Mutating an antibody against a winged helix-turn-helix protein

The target is a winged helix-turn-helix domain-containing protein, possibly one domain of it: MNKMTQKEQLLKYFQEEDFSITTLECMQKLLILDLQGVIRDLKQDGHRIESFYMCKKNMYGDLKTFKRYYLIEDEHDYIQFEREREVLKGVTL

The starting antibody Fv, numbered sequentially along each chain: VH: QVQLQESGPGLVQPSQSLSITCTVSGFSHFSPSIHWVRQSPGKGLEWLGVILILGGPVYNAAFISRLSISKDNSKSQVFFKMNSLQTNDTAIYFCVRPGSRPDYKEYWGQGTLVTVSA VL: DVLMTQTPLSLPVSLGDQASISCRSSQTSFTQNFQLAFEWYLQKPGQSPKLLIYKISNRASGVPDRFSGSGSGTDFTLKISRVEAADLGVYYCFQLSLSSDTFGGGTKLEIK

This is the structural model for those sequences.
């Protein structure tokens, strides 16, 4: 069985497992450490990927911001992304 | 196989609250968004709202003041609550998983009839 | 909020007839890189609604080619070229938008 590249794994995740991912989720689920690099590679291949910023406090109470990335393949994906962005933007997790 | 199953009270008195649970099964890791739709003789199909994948709800503006949608992913359940029912809220209530990845198939529950009668 | 006006409310036909159902949206909606989705559903007696047409004109899996959808802007049409008994039921148009989703009022396709 051929091994998937990180790009192939991330694309498969978006298409089959969940609509979106953060860096932490990507490390936990895919053991991929450089999500931003893999996202860039998918965009270069012509995939549409949108994102918005989220916030979470670390163990010391400091607010950290990070992106949640979405693969957009059709208008249902786009509506899902915009609805989640609108509900979740600026919300502290 | 994917299944959605509504469980609701059947009969409700005016001014009371309606609670319906949608149990979702057959998805492996995917936690889909779940929409709520009702069907009545007077108005046909009406979209009521959605609970998004990450847990935020979006409501039809006509219902936002009395509608609450939430979920518990650990139980694969979505909860629908509507307050201040009137007789024109008599309808069949459905939960719906929209056509999306990975299978692009749309799934509807069988519906649960809610009758609002004095 | 989007309003969907669907006509006619009832459409009596003979088997083999052509049928045409219209739907008008109160708002056209363009968003970045997409026109928002417009769909048609059929609900047969005793069943949950089923998707027939998505993205205005695409037939869902298993839908016969005698069903066709068309339209643009705010005006959309579903046509059935040769009505069969299996086609009887209530047809609904449906539009997704960022603020809400909206069904039309329904058209009952029934035998004369």
């Amino acid at each position: 069985m051929n091994k998937m590249t990180q790009k192939e794994q991330l694309l498969k995740y978006f298409q089959e497992e969940d609509f979106s991912i953060t860096t932490l989720e990507c490390m936990q689920k895919l053991l991929i450490l450089d999500l931003q690099g893999v996202i860039r590679d998918l965009k270069q291949d012509g995939h549409r990927i949108e994102s918005f910023y989220m916030c979470k406090k670390n163990m010391y109470g400091d607010l950290k911001t990070f992106k949640r990335y979405y693969l957009i393949e059709d208008e249902h994906d786009y509506i899902q992304f915009e609805r989640e962005r609108e509900v979740l933007k600026g919300v502290t997790l | 196989q994917v299944q959605l199953q509504e469980s609701g009270p059947g009969l409700v008195q005016p001014s009371q609250s309606l609670s319906i649970t949608c149990t979702v099964s057959g998805f492996s890791h995917f936690s889909p968004s779940i929409h709520w739709v009702r069907q009545s003789p007077g108005k046909g199909l009406e979209w009521l709202g959605v609970i998004l994948i990450l847990g935020g709800p979006v409501y039809n503006a006509a219902f936002i003041s009395r509608l609450s949608i939430s979920k518990d992913n650990s139980k694969s359940q979505v909860f629908f609550k509507m307050n201040s029912l009137q007789t024109n809220d008599t309808a069949i209530y459905f939960c719906v998983r929209p056509g999306s990845r990975p299978d692009y198939k749309e799934y509807w529950g069988q519906g649960t009839l809610v009758t609002v009668s004095a | 909020d989007v309003l969907m006006t669907q006509t006619p409310l009832s459409l009596p036909v003979s088997l083999g007839d052509q049928a045409s159902i219209s739907c008008r949206s109160s708002q056209t909606s363009f968003t970045q890189n997409f026109q928002l989705a417009f769909e048609w559903y059929l609900q047969k007696p005793g069943q949950s609604p089923k998707l027939l047409i998505y993205k205005i004109s695409n037939r869902a899996s298993g839908v016969p080619d005698r069903f066709s959808g068309s339209g643009s802007g705010t005006d959309f049409t579903l046509k059935i070229s040769r009505v069969e008994a299996a086609d009887l039921g209530v047809y609904y148009c449906f539009q997704l938008s960022l603020s809400s989703d909206t069904f039309g009022g329904g058209t009952k396709l029934e035998i004369k």

All structures and binding outcomes here are computed predictions, not laboratory measurements.

1. Problem: What does heavy-chain I53R, in CDR-H2, do to the starting design? Solution: The variant is a better predicted binder and becomes the working design. Isoleucine packs against target F19 and Q80, with a backbone hydrogen bond to E84. Arginine still touches F19, forms salt bridges with target D18 and E84, and hydrogen-bonds to S20. Reaching both acids probably outweighs the repulsion from nearby target R68.

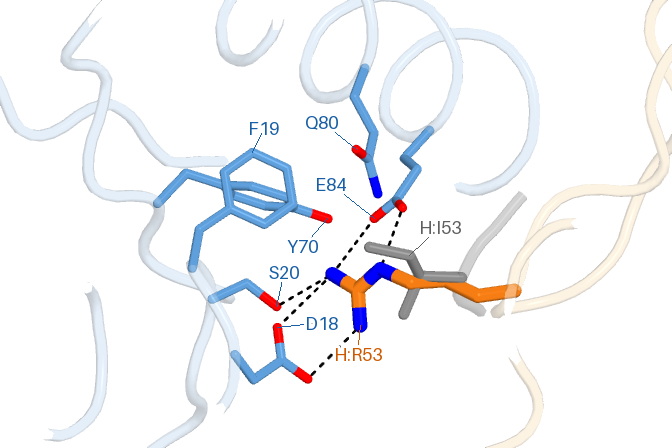
Heavy-chain I53R near target D18, F19, S20 and E84, with the old side chain gray, the new one orange and target residues blue. Throughout, dashed lines are the polar contacts of just the one model drawn; the text counts only contacts that most of the models share.

2. Problem: How does light-chain F30L/D101A compare with the working design? Solution: Predicted binding is greatly reduced. In CDR-L1, F30 only grazes target E75, and leucine makes no lasting contact. In CDR-L3, alanine cannot replace the salt bridge from D101 to target R83. That lost charge pair is the likelier cause, though the mutations are not separated.

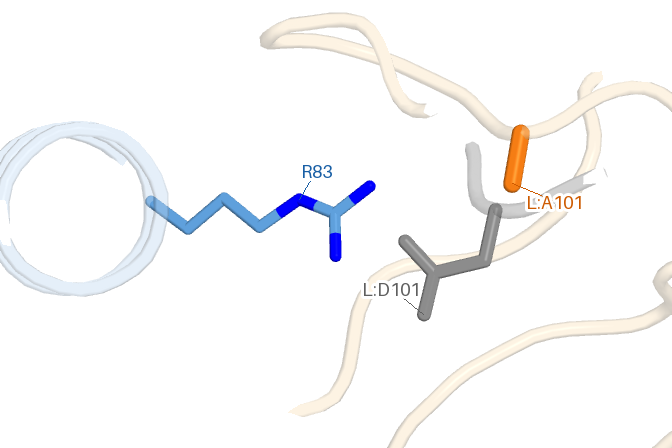
Light-chain D101A beside target R83.

3. Problem: What follows from light-chain L96F/D101Y, both in CDR-L3? Solution: This is a much poorer predicted binder. In the working design, L96 rests against target H76 and D101 pairs with target R83. The variant cannot be placed reliably on the target, so its contacts are unknown. Added bulk and the lost charge are both possible causes.

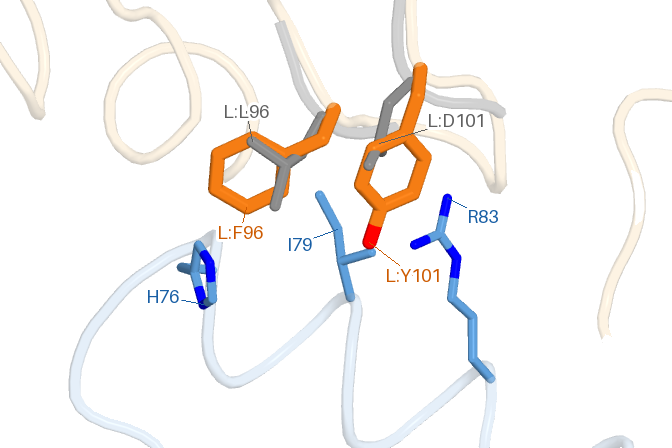
Light-chain L96F/D101Y laid onto the earlier design's pose, with target H76, I79 and R83.

4. Problem: How does light-chain F30Y/L96S fare? Solution: The pair is computed to be unfavorable. Tyrosine at 30 finds no stable contact. Serine at 96 gives up leucine's packing on target H76 and only brushes I79 and R83, suggesting that a small polar side chain fills this spot poorly.

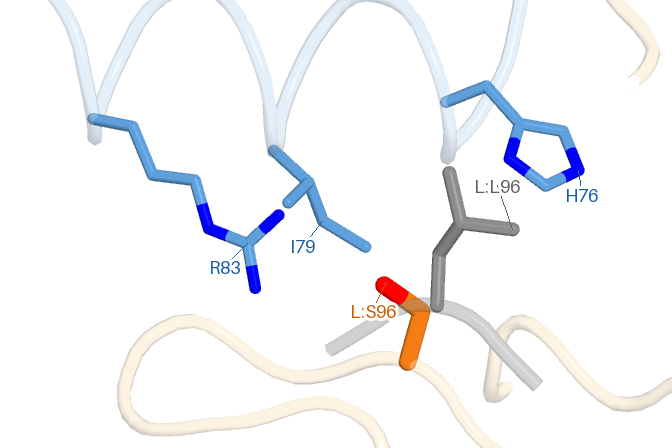
Light-chain L96S with target H76, I79 and R83.

5. Problem: What happens with heavy-chain Y104N/light-chain A37K? Solution: Predicted binding is reduced. In CDR-H3, asparagine loses the tyrosine's hydrogen bond to target D74. In CDR-L1, alanine sits against target E75 and H76. Lysine keeps the H76 contact and makes a backbone hydrogen bond to E75, but no salt bridge. Either mutation could be responsible.

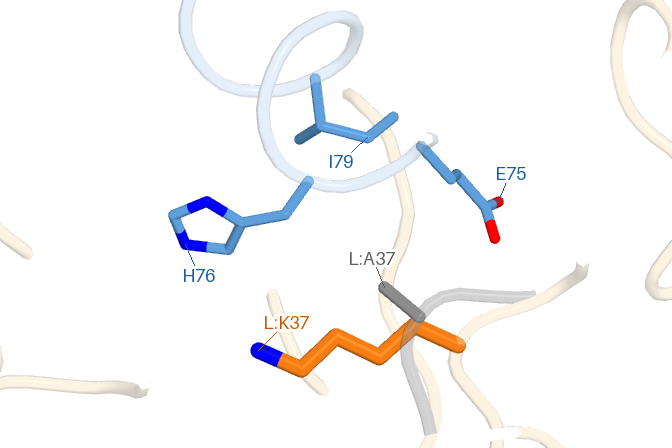
Light-chain A37K with target E75, H76 and I79.

6. Problem: What is the effect of heavy-chain H35N/light-chain T31Q? Solution: Predicted binding is improved, and both mutations join the working design. In CDR-H1, asparagine drops the histidine's marginal contact with target R83. In CDR-L1, the longer glutamine hydrogen-bonds to target R48 where threonine bonds to E75, and still packs on Y78. Heavy-chain P102 also gains contact with target E16. The new bond may help, but neither mutation is tested alone.

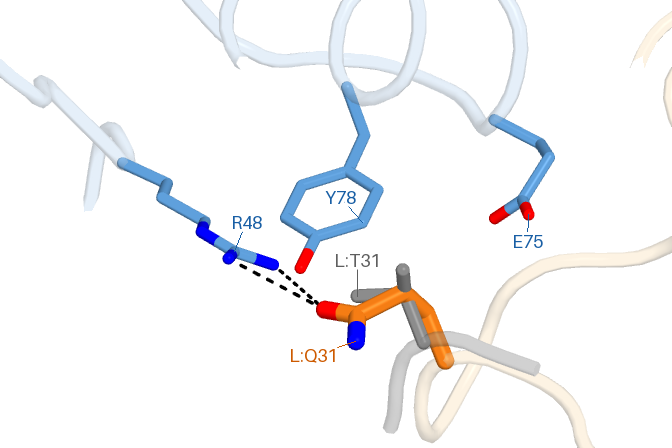
Light-chain T31Q with target R48, E75 and Y78.

7. Problem: What does light-chain L36P/L96T do? Solution: It gives a poorer predicted binder. L36 has no persistent contact, and proline only skims target E75. Threonine at 96 packs on target I79 instead of H76, and light-chain Q31 loses its bond to target R48. Proline may disturb CDR-L1, or the shorter side chain at 96 may fit less well.

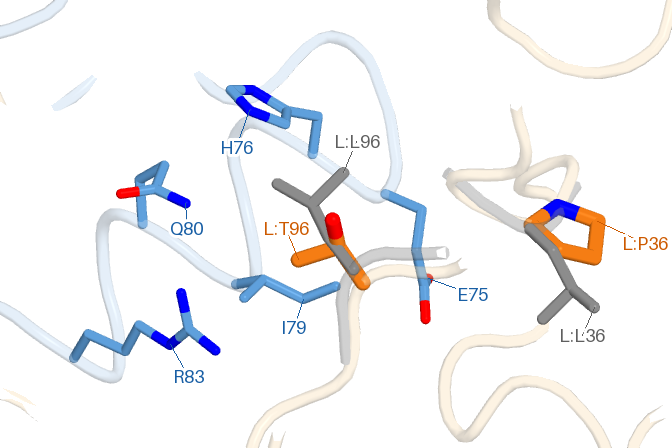
Light-chain L36P/L96T with target E75, H76 and I79.

8. Problem: How does light-chain F34N/A37L, in CDR-L1, compare? Solution: It is computed to be strongly unfavorable. The F34 ring lies across target I72, E73, D74 and E75, and asparagine holds none of them. Leucine at 37 adds target I79 to alanine's E75 and H76 contacts, which apparently cannot make up for the missing ring.

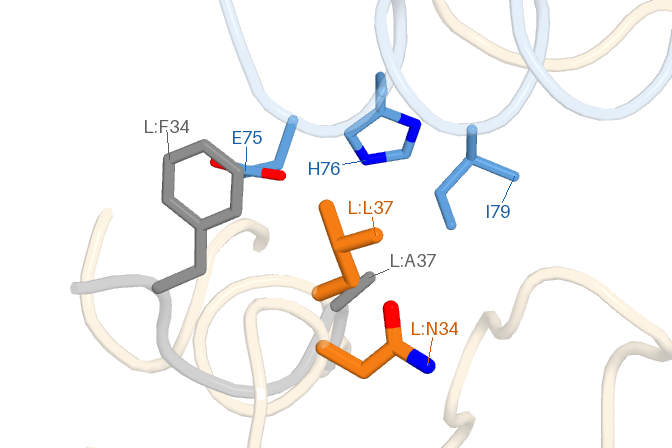
Light-chain F34N/A37L with target E75, H76 and I79, the old binder laid onto the new pose.

9. Problem: What comes of heavy-chain P102F/light-chain F34V? Solution: Predicted binding is sharply reduced. Phenylalanine at 102 in CDR-H3 widens proline's contact with target E16 to include Q15 and E17. Valine at 34, however, loses the whole target I72 to E75 stretch. Being hydrophobic seems insufficient there without reach, although replacing the proline may also cost something.

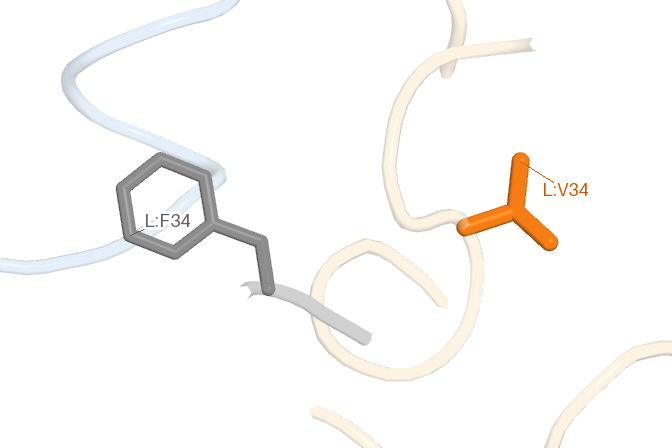
Light-chain F34V, the old binder laid onto the new pose, with no target residue near enough to draw.

10. Problem: What about light-chain F34L/L96N? Solution: The variant is a poorer predicted binder. Leucine at 34 keeps target I72, D74 and E75, exchanging E73 for Y78. Asparagine at 96 leaves target H76 for I79. The loss is milder than in the variants carrying asparagine or valine at 34, consistent with a need for size, but the partner mutations differ.

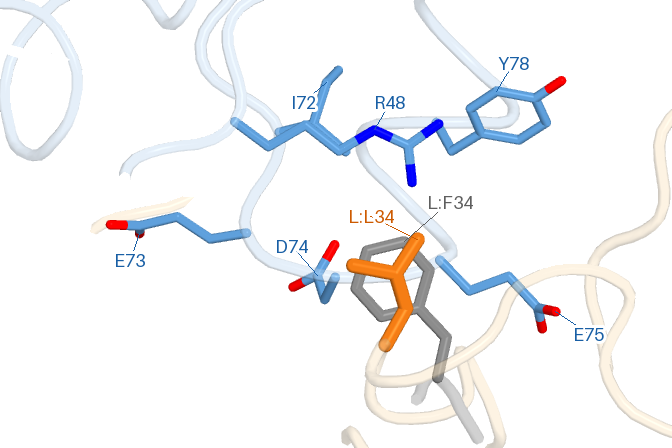
Light-chain F34L with target I72, E73, D74, E75 and Y78.

11. Problem: What does light-chain F30V do alone? Solution: Predicted binding is essentially unchanged, and the mutation is not kept. Phenylalanine has no firm contact here, whereas valine packs on target E75 and Y78 and makes a backbone hydrogen bond to E75. The added contacts bring no clear gain.

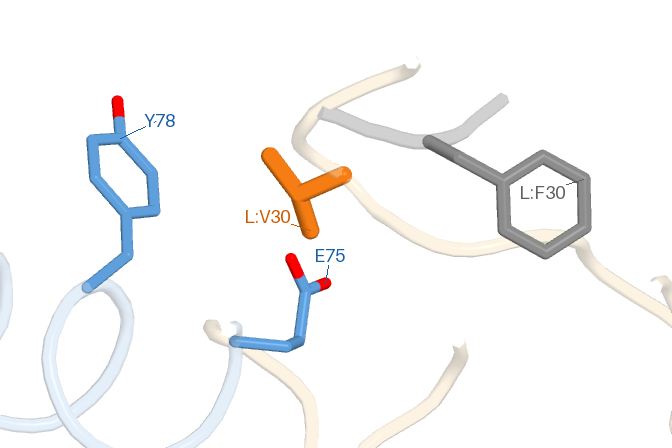
Light-chain F30V with target E75 and Y78.

12. Problem: How does light-chain S29P, in CDR-L1, fare? Solution: It yields a far poorer predicted binder. Neither residue engages the target, so direct contacts do not explain this. Proline restricts the backbone and may reshape the loop, which would fit light-chain Q31 losing its packing on target Y78.

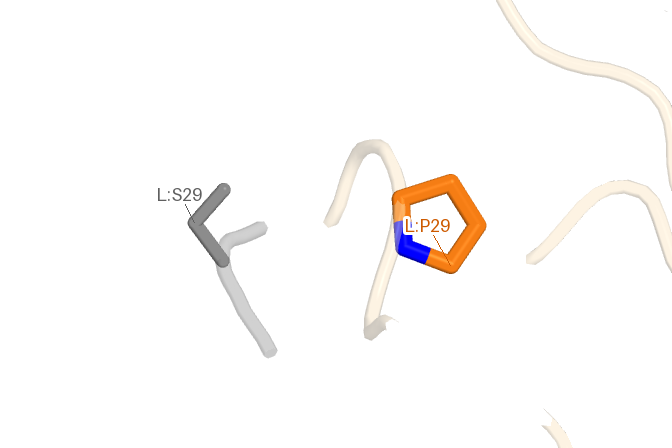
Light-chain S29P, the old binder laid onto the new pose, with no target residue near enough to draw.

13. Problem: What results from heavy-chain Y104F/light-chain A37Q? Solution: The combination is computed to be unfavorable. Phenylalanine at 104 loses what is now only a faint contact with target D74. Glutamine at 37 keeps target E75 and H76 and adds a backbone hydrogen bond to E75. These small changes leave the decline unexplained.

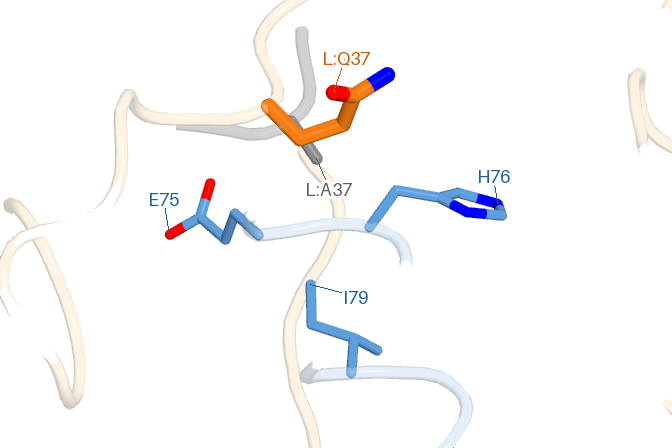
Light-chain A37Q with target E75, H76 and I79.

14. Problem: What does heavy-chain S100K, in CDR-H3, do? Solution: Predicted binding stays about the same, so the working design keeps serine. Serine has no regular partner, while lysine hydrogen-bonds to the backbone of target E17. It forms no salt bridge, which may be why the added charge earns little.

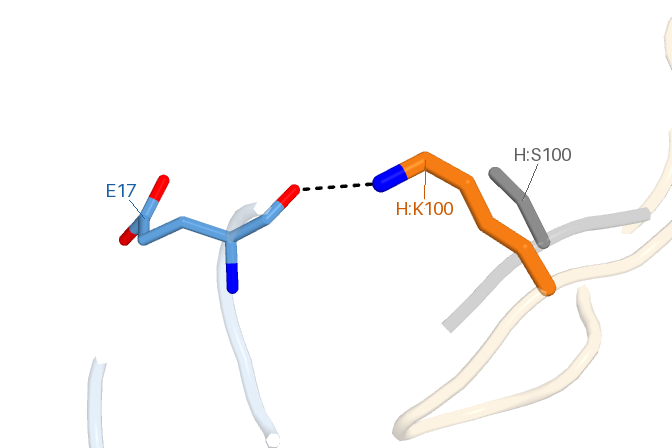
Heavy-chain S100K beside target E17.

15. Problem: What happens with heavy-chain R101I/light-chain K55G? Solution: Predicted binding is greatly reduced. In CDR-H3, R101 forms salt bridges with target E73 and D77, bonds to the F14 backbone, and packs on Q15 and F19. Isoleucine touches only target R48. In CDR-L2, glycine removes the K55 salt bridge to target D74. The antibody adopts a different pose, plausibly because two positive anchors on this acidic surface are gone.

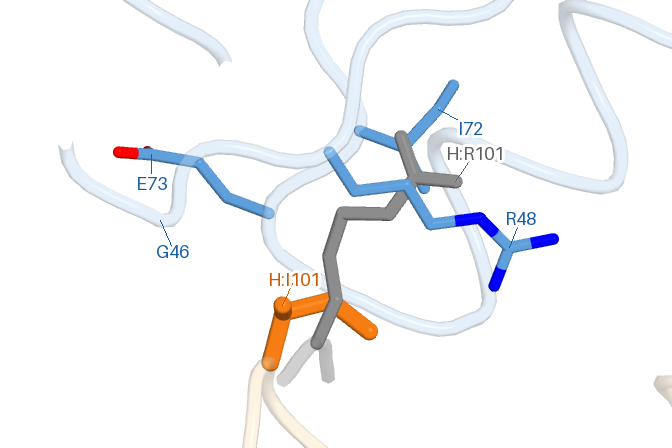
Heavy-chain R101I with target R48, I72 and E73, the old binder laid onto the new pose.

16. Problem: How does heavy-chain L52Q/G56M, in CDR-H2, compare? Solution: It is computed to be highly unfavorable. Leucine at 52 packs on target R83, E84 and V87, and glutamine loses V87. Methionine at 56 covers target V87 and L88, where glycine hardly reaches V87. Light-chain Q31 also loses its bond to target R48. A polar group may suit this greasy patch poorly, or the loop may need glycine's flexibility.

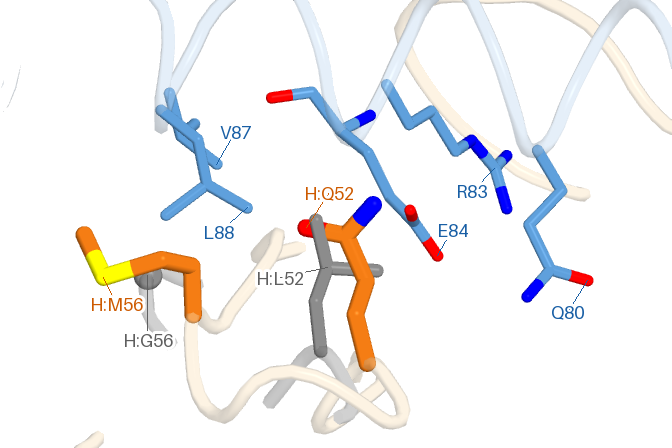
Heavy-chain L52Q/G56M with target R83, E84, V87 and L88.

17. Problem: What is the effect of light-chain L98I/D101N, in CDR-L3? Solution: The result is a poorer predicted binder. Isoleucine at 98 keeps target E82 and gains a backbone hydrogen bond to R83, but loses I79. Asparagine at 101 turns the salt bridge with target R83 into a neutral hydrogen bond. Both losses may contribute.

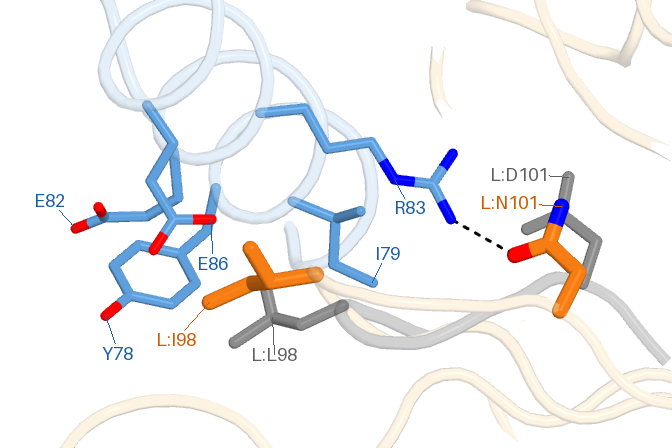
Light-chain L98I/D101N with target I79, E82 and R83.

The best design is variant 6, carrying heavy-chain H35N/I53R and light-chain T31Q. It is a much better predicted binder than the start, with a moderately confident modelled interface.

Its sequence is: VH: QVQLQESGPGLVQPSQSLSITCTVSGFSHFSPSINWVRQSPGKGLEWLGVILRLGGPVYNAAFISRLSISKDNSKSQVFFKMNSLQTNDTAIYFCVRPGSRPDYKEYWGQGTLVTVSA VL: DVLMTQTPLSLPVSLGDQASISCRSSQTSFQQNFQLAFEWYLQKPGQSPKLLIYKISNRASGVPDRFSGSGSGTDFTLKISRVEAADLGVYYCFQLSLSSDTFGGGTKLEIK

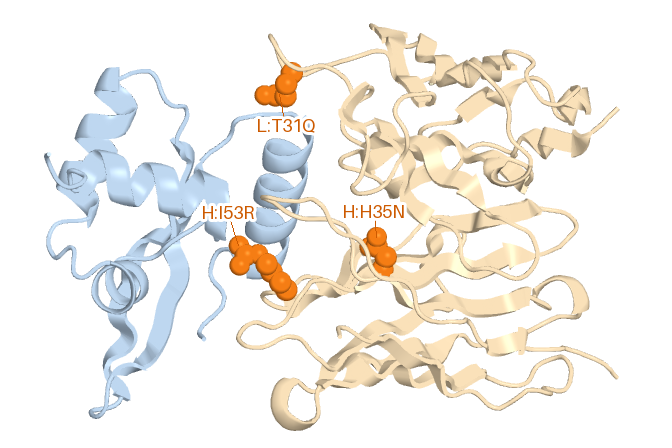
The final complex, with the target pale blue, the binder pale orange and side chains that differ from the start as orange spheres.

The predictions favor matched charges. Positive side chains at heavy-chain 53, heavy-chain 101 and light-chain 55 meet target D18 and E84, E73 and D77, and D74 respectively, while an acid at light-chain 101 meets target R83. Only the benefit of heavy-chain R53 is shown in isolation.

They also favor a large hydrophobic side chain, preferably phenylalanine, at light-chain 34 over target I72 to E75. Leucines suit light-chain 96 against target H76, light-chain 98 against I79, and heavy-chain 52 and 54 against V87 and L88. Glutamine at light-chain 31 reaches target R48 and Y78.

The predictions argue against proline at light-chain 29 and, from paired mutations, against removing those charges, shrinking light-chain 34, replacing light-chain L96 or enlarging light-chain A37. Extra contacts alone, as at light-chain 30 and heavy-chain 100, need not improve predicted binding.